User: How does this starting nanobody sit on its target, the bacterial addiction module toxin RelE?

Target: MYKLLISDRARKELKKISRLHQEAIITALVEIKSDPLSGKPLKRELTGRISYRVGVYRIIYKINKLDKTIQIMTAGHRSIVYN

Starting design: QVQLVESGGGLVQPGGSLRLSCVASGFTSSSGGINVAGWFRQAPGKEREGLSRISVDSGSTTSYSDSVKGRFTISRDNAKNTVYLQMNSLKPEDTAVYYCARGLEDTEDRPLWLYWGQGTQVTVSS

In silico complex, binder last:
């Protein structure tokens, strides 16, 4: 079972999001832990990161297979997470 | 939606014991996402203090602050969605509002605490 490593940025973002959207994102984290490859691999300067869709929100993460860790880089509105 | 409700507080004499309970409901995401529970307290005029935490999805990993280690014991009953704090050898300086919390465990030992109870008063006085 993969474990989470939540970046300082993602921690701040999760605390600011409404309770309803936060709960949807937490549910998505369960899916990512059980199937880390379910997201969409990103390209160019974001190569190595994966994007998981939650409505208008995205969870951007990396997989560390050696440590069995999913690094949550950012979790925010789709308009801000790719730039 | 997750709710946390503390109970078991009250007035007790120094040297006495109390057992706090924290009942959780609405765990739609708790099976994999919300995997740590903890107890905190806040005395008047002081910062909120973390006391203890326990993994709630597997194992029995626990930790304690130095201020309560050896006197307080955290435990859980997953069938009842309940986390407990057994408080022994109580002192006047343990007087505070006690809060339970649930959150996301992190591999660097920094839980992200997302859900909080409303608190229960514990008063240790002669």
């Amino acid at each position: 079972m993969y474990k989470l490593l939540i970046s300082d940025r993602a921690r701040k973002e999760l605390k600011k999001i409404s309770r309803l959207h936060q709960e949807a994102i937490i549910t998505a984290l369960v899916e990512i832990k059980s199937d880390p490859l379910s997201g969409k691999p990103l390209k160019r300067e974001l190569t190595g990161r994966i994007s998981y869709r939650v409505g208008v929100y995205r969870i951007i993460y990396k997989i560390n297979k050696l440590d069995k860790t999913i690094q949550i880089m950012t979790a925010g509105h789709r308009s801000i997470v790719y730039n | 939606q997750v709710q946390l409700v503390e109970s078991g507080g009250g007035l007790v004499q120094p040297g006495g014991s109390l057992r706090l309970s924290c009942v959780a409901s609405g765990f739609t995401s708790s099976s994999g996402g919300i995997n740590v529970a903890g107890w905190f307290r806040q005395a008047p005029g002081k910062e909120r203090e973390g006391l203890s935490r326990i993994s709630v999805d597997s194992g029995s990993t626990t930790s304690y602050s130095d201020s309560v280690k050896g006197r307080f014991t955290i435990s859980r009953d997953n069938a009842k969605n309940t986390v407990y704090l057994q408080m022994n050898s109580l002192k006047p300086e343990d007087t505070a509002v006690y809060y339970c919390a649930r959150g996301l465990e992190d591999t660097e030992d920094r839980p992200l605490w997302l859900y909080w109870g409303q608190g229960t008063q514990v008063t240790v006085s002669s």

Expert: Mostly through CDR3, which lies along the target's L4–I6 strand and reaches the helical residues D8, R11, L14, K15, R19 and I26. The binder's I34, in CDR1, also meets target I26, and its framework Q1 meets target R19. Numbering is sequential along each chain, not an antibody scheme. All structures and binding effects here are computed, not measured.

User: Call the best design so far the template. The first step is L112Q, at a leucine resting against target R11, L14 and K15. Would it strengthen the predicted grip?

Expert: No, the predicted grip weakens greatly, and the template stays. No reliable pose emerges. Leucine probably suits the nonpolar patch formed by target L14 and the hydrocarbon stems of R11 and K15, where a polar amide fits poorly.

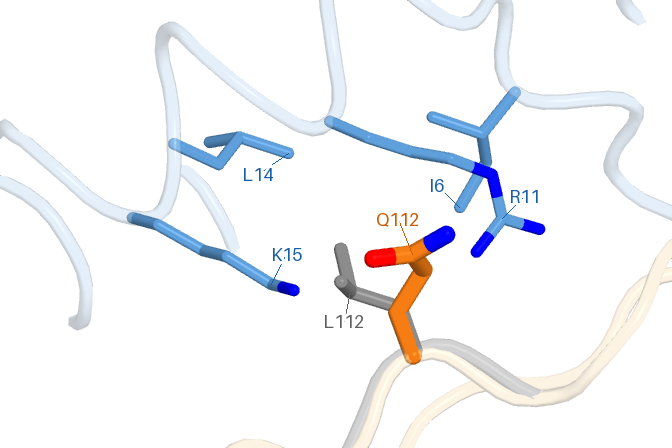
L112Q laid onto the earlier pose, with the old side chain gray, the new one orange, and target I6, R11, L14 and K15 blue. Only one of the repeated predictions is pictured each time, with dashes for its possible hydrogen bonds; the text counts only contacts that most of the models share.

User: Binder L114 leans on target I26. Which way does predicted affinity move with L114D?

Expert: Sharply downward, so leucine stays. The variant cannot be placed with confidence, plausibly because burying a charge against isoleucine costs water contacts and returns little.

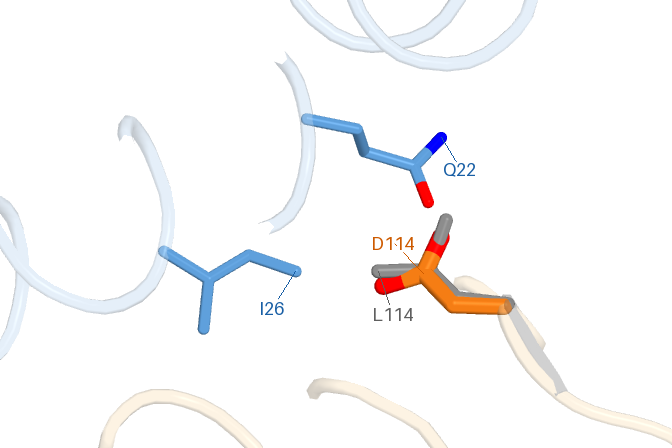
L114D laid onto the earlier pose, beside target Q22 and I26.

User: Binder T107 touches target K3 and shares a backbone hydrogen bond with L4. Is predicted binding preserved with T107V?

Expert: Preserved and improved, so T107V enters the template. Valine keeps both contacts and adds target L5. Trading a hydroxyl for a methyl likely suits that leucine while retaining the branched shape that favors strands.

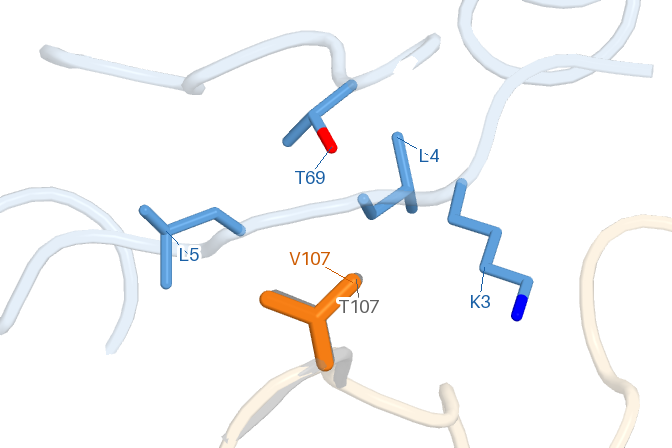
T107V with target K3, L4, L5 and T69.

User: Binder D106 touches target L5, hydrogen-bonds to the I6 backbone and forms a salt bridge with R11, while binder R110 pairs with target D8. Does D106R with R110S lose or gain predicted affinity?

Expert: It loses a great deal and is dropped. There is no dependable pose. Removing both salt bridges may be responsible, but the substitutions cannot be judged separately.

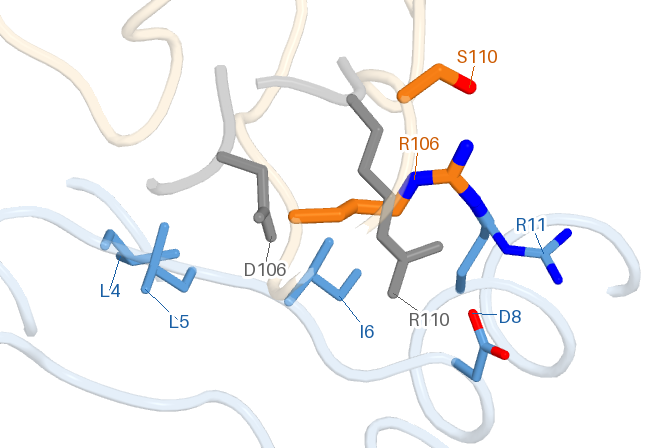
D106R and R110S with target L5, I6, D8 and R11.

User: Next come S30Y, G33L, D106S and P111A. Binder S30 touches target T27, G33 grazes target I26 and V30, D106 holds the contacts just described, and P111 grazes target R11. Tell me whether modelled binding is better or worse.

Expert: Better, and all four join the template. Y30 rests on target I26, and L33 on target L4, L29 and V30. S106 touches target I6 and bonds to its backbone, while A111 still only grazes target R11. Binder I34 leaves target I26, and R110 loses a backbone hydrogen bond to target R11. Broader hydrophobic coverage by CDR1 may help, though this step isolates no substitution.

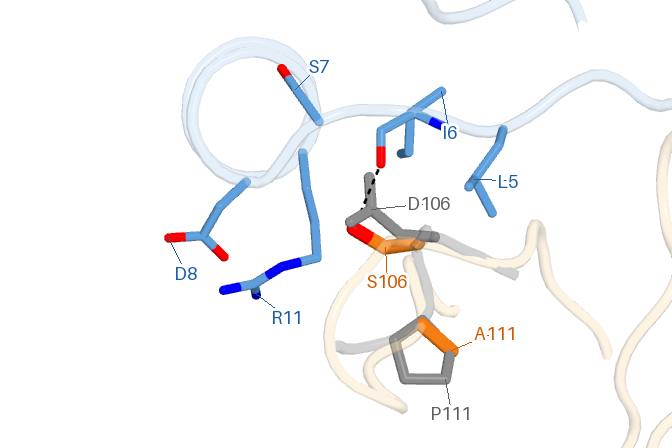
D106S and P111A near target I6, D8 and R11, with the old binder laid onto the new pose.

User: Binder G32 skims target K33, and E108 has no lasting contact. Would G32E with E108G strengthen the predicted grip?

Expert: No, it weakens, and neither is kept. E32 still only skims target K33, and G108 makes no steady contact. The contacts don't explain the loss, though moving glycines could alter loop shape.

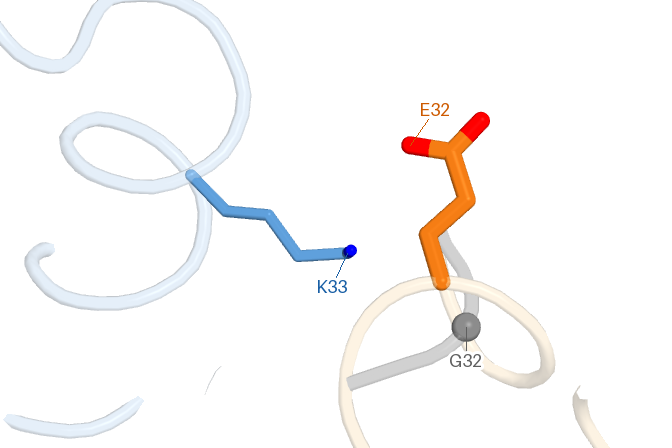
G32E beside target K33.

User: Binder S29 brushes target V30, and L104 sits against target I6. Where does computed affinity go with S29F and L104I?

Expert: It stays about level, so the template is unchanged. F29 lies on target T27 and V30, and I104 keeps target I6. Extra hydrophobic contact apparently guarantees no gain.

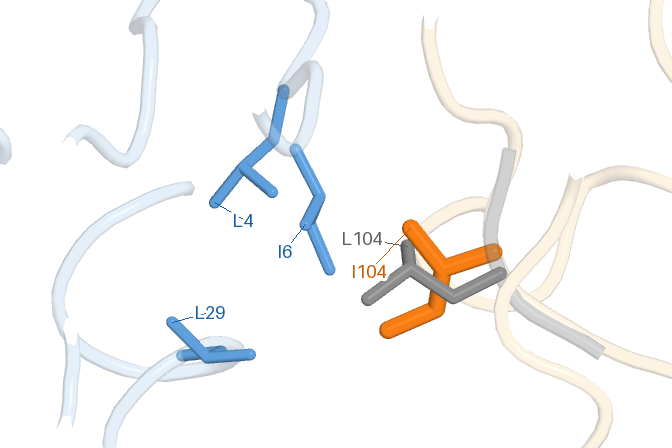
L104I with target L4, I6 and L29.

User: Binder V107 now touches target S7 and pairs backbones with I6, while A111 grazes target R11. Is predicted binding preserved with V107W and A111W?

Expert: No, it's reduced, and both are discarded. W107 keeps the backbone bond and spreads over target L5, I6, S7, Q71 and M73, while W111 hardly reaches target R11. The contacts alone don't account for this, but two bulky rings might strain the loop.

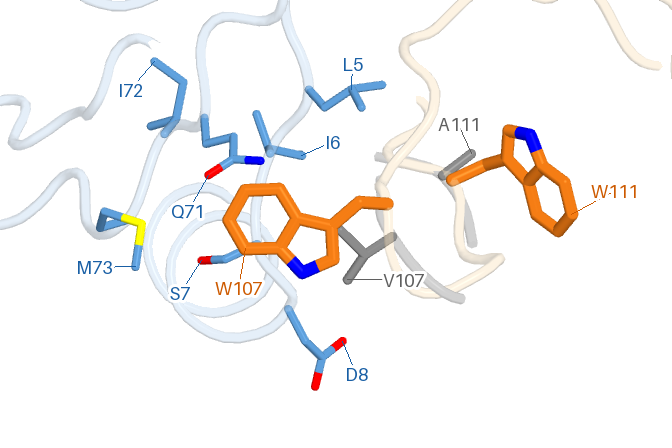
V107W and A111W with target L5, I6, S7, Q71 and M73.

User: Binder S106 touches target I6 and bonds to its backbone. Does the reversion S106D lose or gain predicted affinity?

Expert: It loses heavily, so serine stays. D106 keeps the bond and touches target L5, without regaining its salt bridge. Contacts appear with target K3, E23 and I26, but binder V107 and L114 lose their backbone hydrogen bonds to target I6 and R19, and L112 leaves target I6. Serine itself matters in this template, perhaps because a small neutral residue lets the loop seat closely.

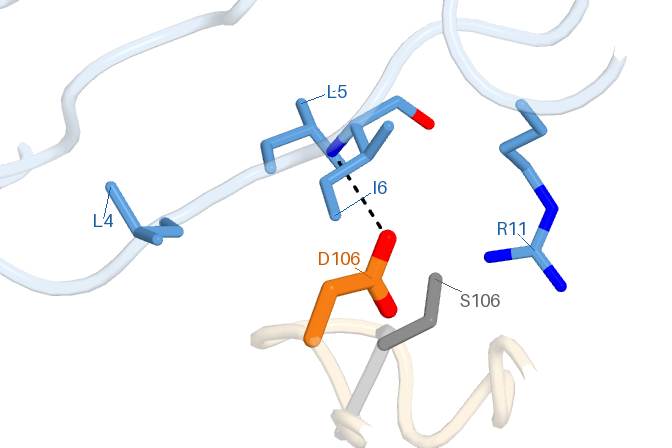
S106D near target L4, L5, I6 and R11, with the old binder laid onto the new pose.

User: Take G103E, L104I, V107L and L114S. Binder G103 has no steady partner, L104 meets target I6, V107 holds target I6 and S7, and L114 holds target R19 and I26. Is modelled binding better or worse?

Expert: Far worse, and none is kept. No trustworthy pose results. Losing L114 is a suspect, given L114D, but the other substitutions could contribute.

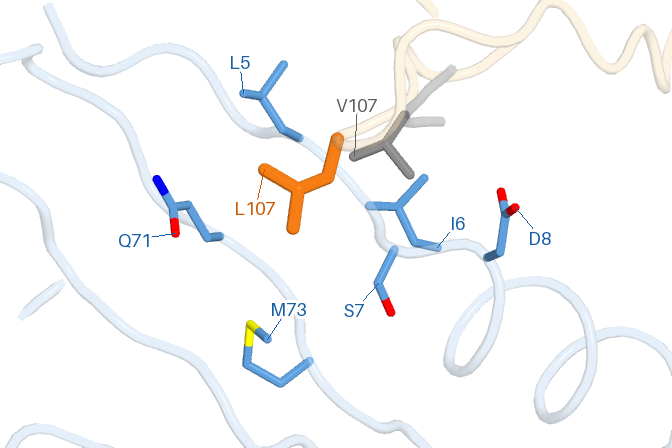
V107L with target L5, I6, S7 and M73.

User: Binder S29 brushes target V30. E105 forms a salt bridge with target K3, touches L5 and pairs backbones with I6. Binder S106 and L112 both meet target I6, the latter also covering R11, L14 and K15. Would S29N, E105D, S106R and L112V strengthen the predicted grip?

Expert: No, it weakens greatly, and the template stands. The pose is uncertain. Crowding at 106 and shorter reach at 112 are plausible causes, neither isolated here.

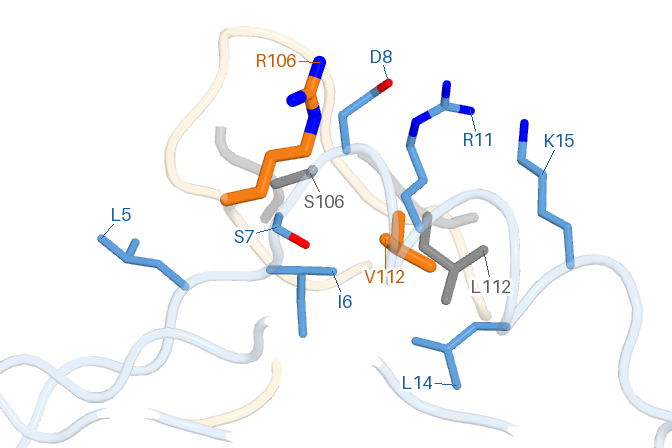
S106R and L112V with target I6, D8, R11, L14 and K15.

User: Which way does predicted affinity move with E105L, replacing the glutamate that holds target K3, L5 and I6?

Expert: Essentially nowhere, so it isn't adopted. L105 only grazes target I6. Binder S106 loses its bond to that residue, L112 leaves it too, and L33 leaves target V30. Meanwhile Y30, E108 and Y115 gain target V30, D8 and E23 respectively, which may offset the losses.

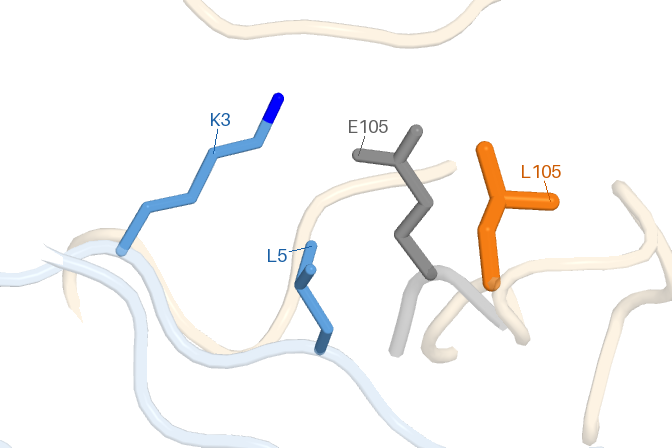
E105L with target K3 and L5.

User: Binder E105 therefore keeps its strand contacts, and S106 its bond to target I6. Is predicted binding preserved with E105F and S106T?

Expert: No, it's greatly reduced, and both are dropped. F105 skims target L5 and I6, while T106 touches target I6 and R11 without the hydrogen bond. Binder E108 bonds to the backbone of target D8, bringing like charges close. The ring or the added branch may fit poorly, but the contacts don't settle which.

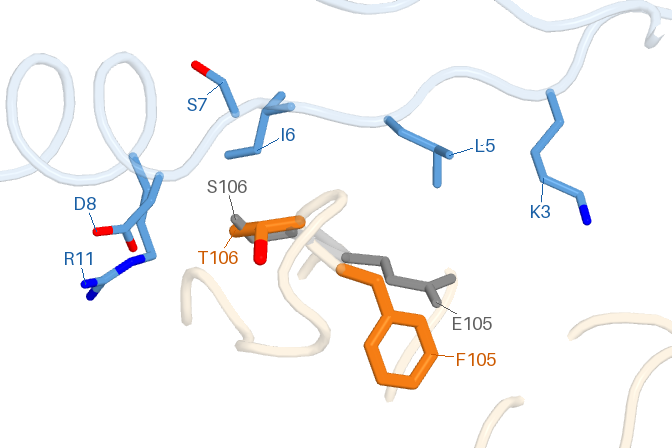
S106T and E105F with target K3, L5, I6, D8 and R11.

User: Binder V56, in CDR2, has no stable target contact, and E105 still holds target K3, L5 and I6. Does V56L with E105L lose or gain predicted affinity?

Expert: It gains, and both enter the template. L56 makes no steady contact, and L105 grazes target I6. S106 switches its hydrogen bond from target I6 to D8, which binder E108 also approaches. Y30 gains target V30, while L33 leaves target L4 and V30. Since E105L alone is neutral, V56L seems to make the difference in this pairing, presumably indirectly.

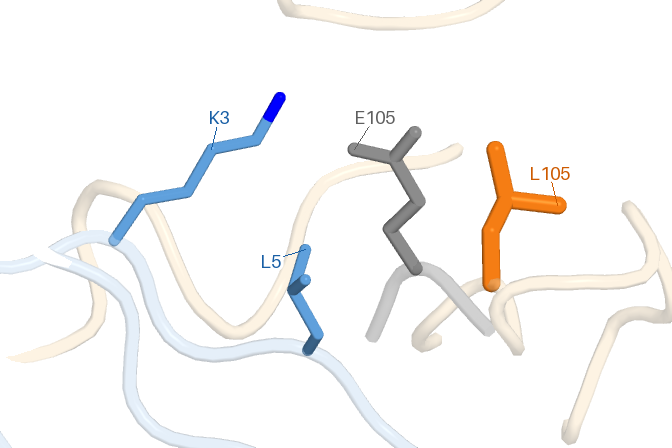
E105L beside target K3 and L5.

User: Binder L112 covers target R11, L14 and K15. Tell me whether L112E leaves modelled binding better or worse.

Expert: Worse, so leucine remains. E112 touches target R11 and K15 and forms a salt bridge with R11, but loses L14. As with glutamine, a polar group seems a poor replacement, though the charge pair may soften the loss.

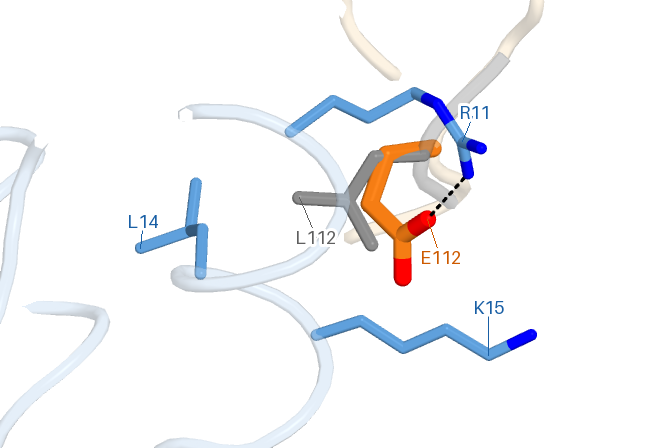
L112E with target R11, L14 and K15.

User: Binder Y30 covers target I26 and V30. R110 pairs with target D8 and lies against the like-charged R11. Would Y30I with R110W strengthen the predicted grip?

Expert: No, it weakens severely, and neither is kept. I30 retains only target V30, and W110 only target R11. Binder L33 and S106 regain target L4 and I6, apparently too little to replace the salt bridge and tyrosine's reach.

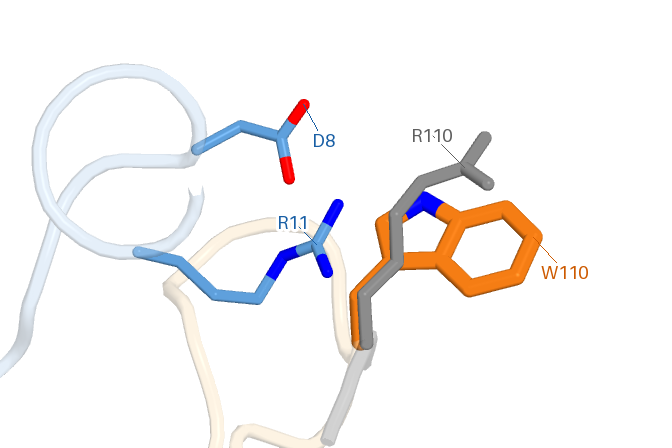
R110W with target D8 and R11.

User: Binder S106 hydrogen-bonds to target D8, R110 forms a salt bridge with it, and both touch target R11. Where does computed affinity go with S106H and R110Y?

Expert: Steeply downward, leaving the template unchanged. No credible pose emerges. Replacing both partners of target D8 with rings probably disrupts this polar patch.

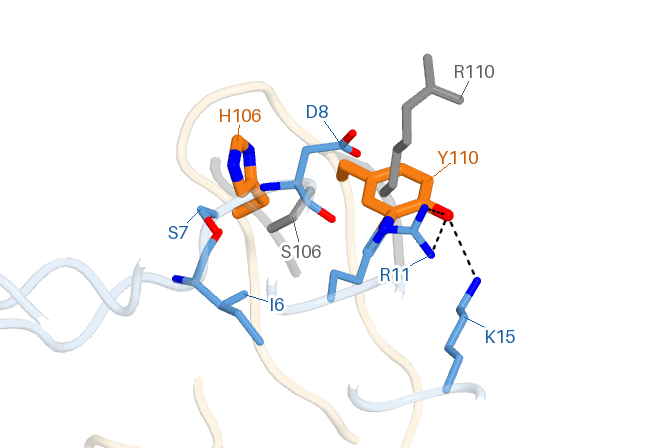
S106H and R110Y with target I6, S7, D8, R11 and K15.

User: Which design is best overall, and what does this target want?

Expert: The best carries S30Y, G33L, V56L, E105L, D106S, T107V and P111A. It is predicted to bind far better than the start, with a confidently modelled interface.

Final design: QVQLVESGGGLVQPGGSLRLSCVASGFTSYSGLINVAGWFRQAPGKEREGLSRISLDSGSTTSYSDSVKGRFTISRDNAKNTVYLQMNSLKPEDTAVYYCARGLLSVEDRALWLYWGQGTQVTVSS

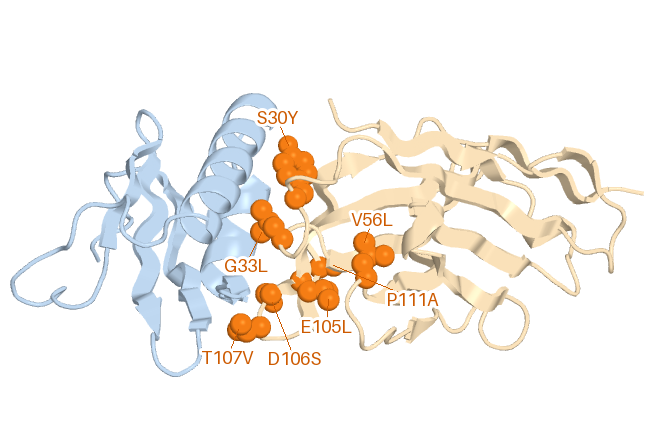
The final complex, with the target pale blue, the binder pale orange and side chains changed from the start as orange spheres.

The predictions favor a CDR3 that pairs backbones with the target's strand, with compact hydrophobic V107 on target L5 and L104 on target I6. They favor leucine at 112 for target R11, L14 and K15, and at 114 for target I26, with Y115 against target R19. Around target D8, they prefer small neutral serine at 106 and probably arginine at 110, which is only ever replaced alongside another residue. In CDR1, Y30 and L33 cover target I26, L29 and V30, though their separate contributions are unknown.

They disfavor polar replacements at binder 112 and 114, restoring aspartate at 106, combinations that enlarge 106 or remove R110, and paired tryptophans at 107 and 111. More contact alone does not reliably improve predicted binding.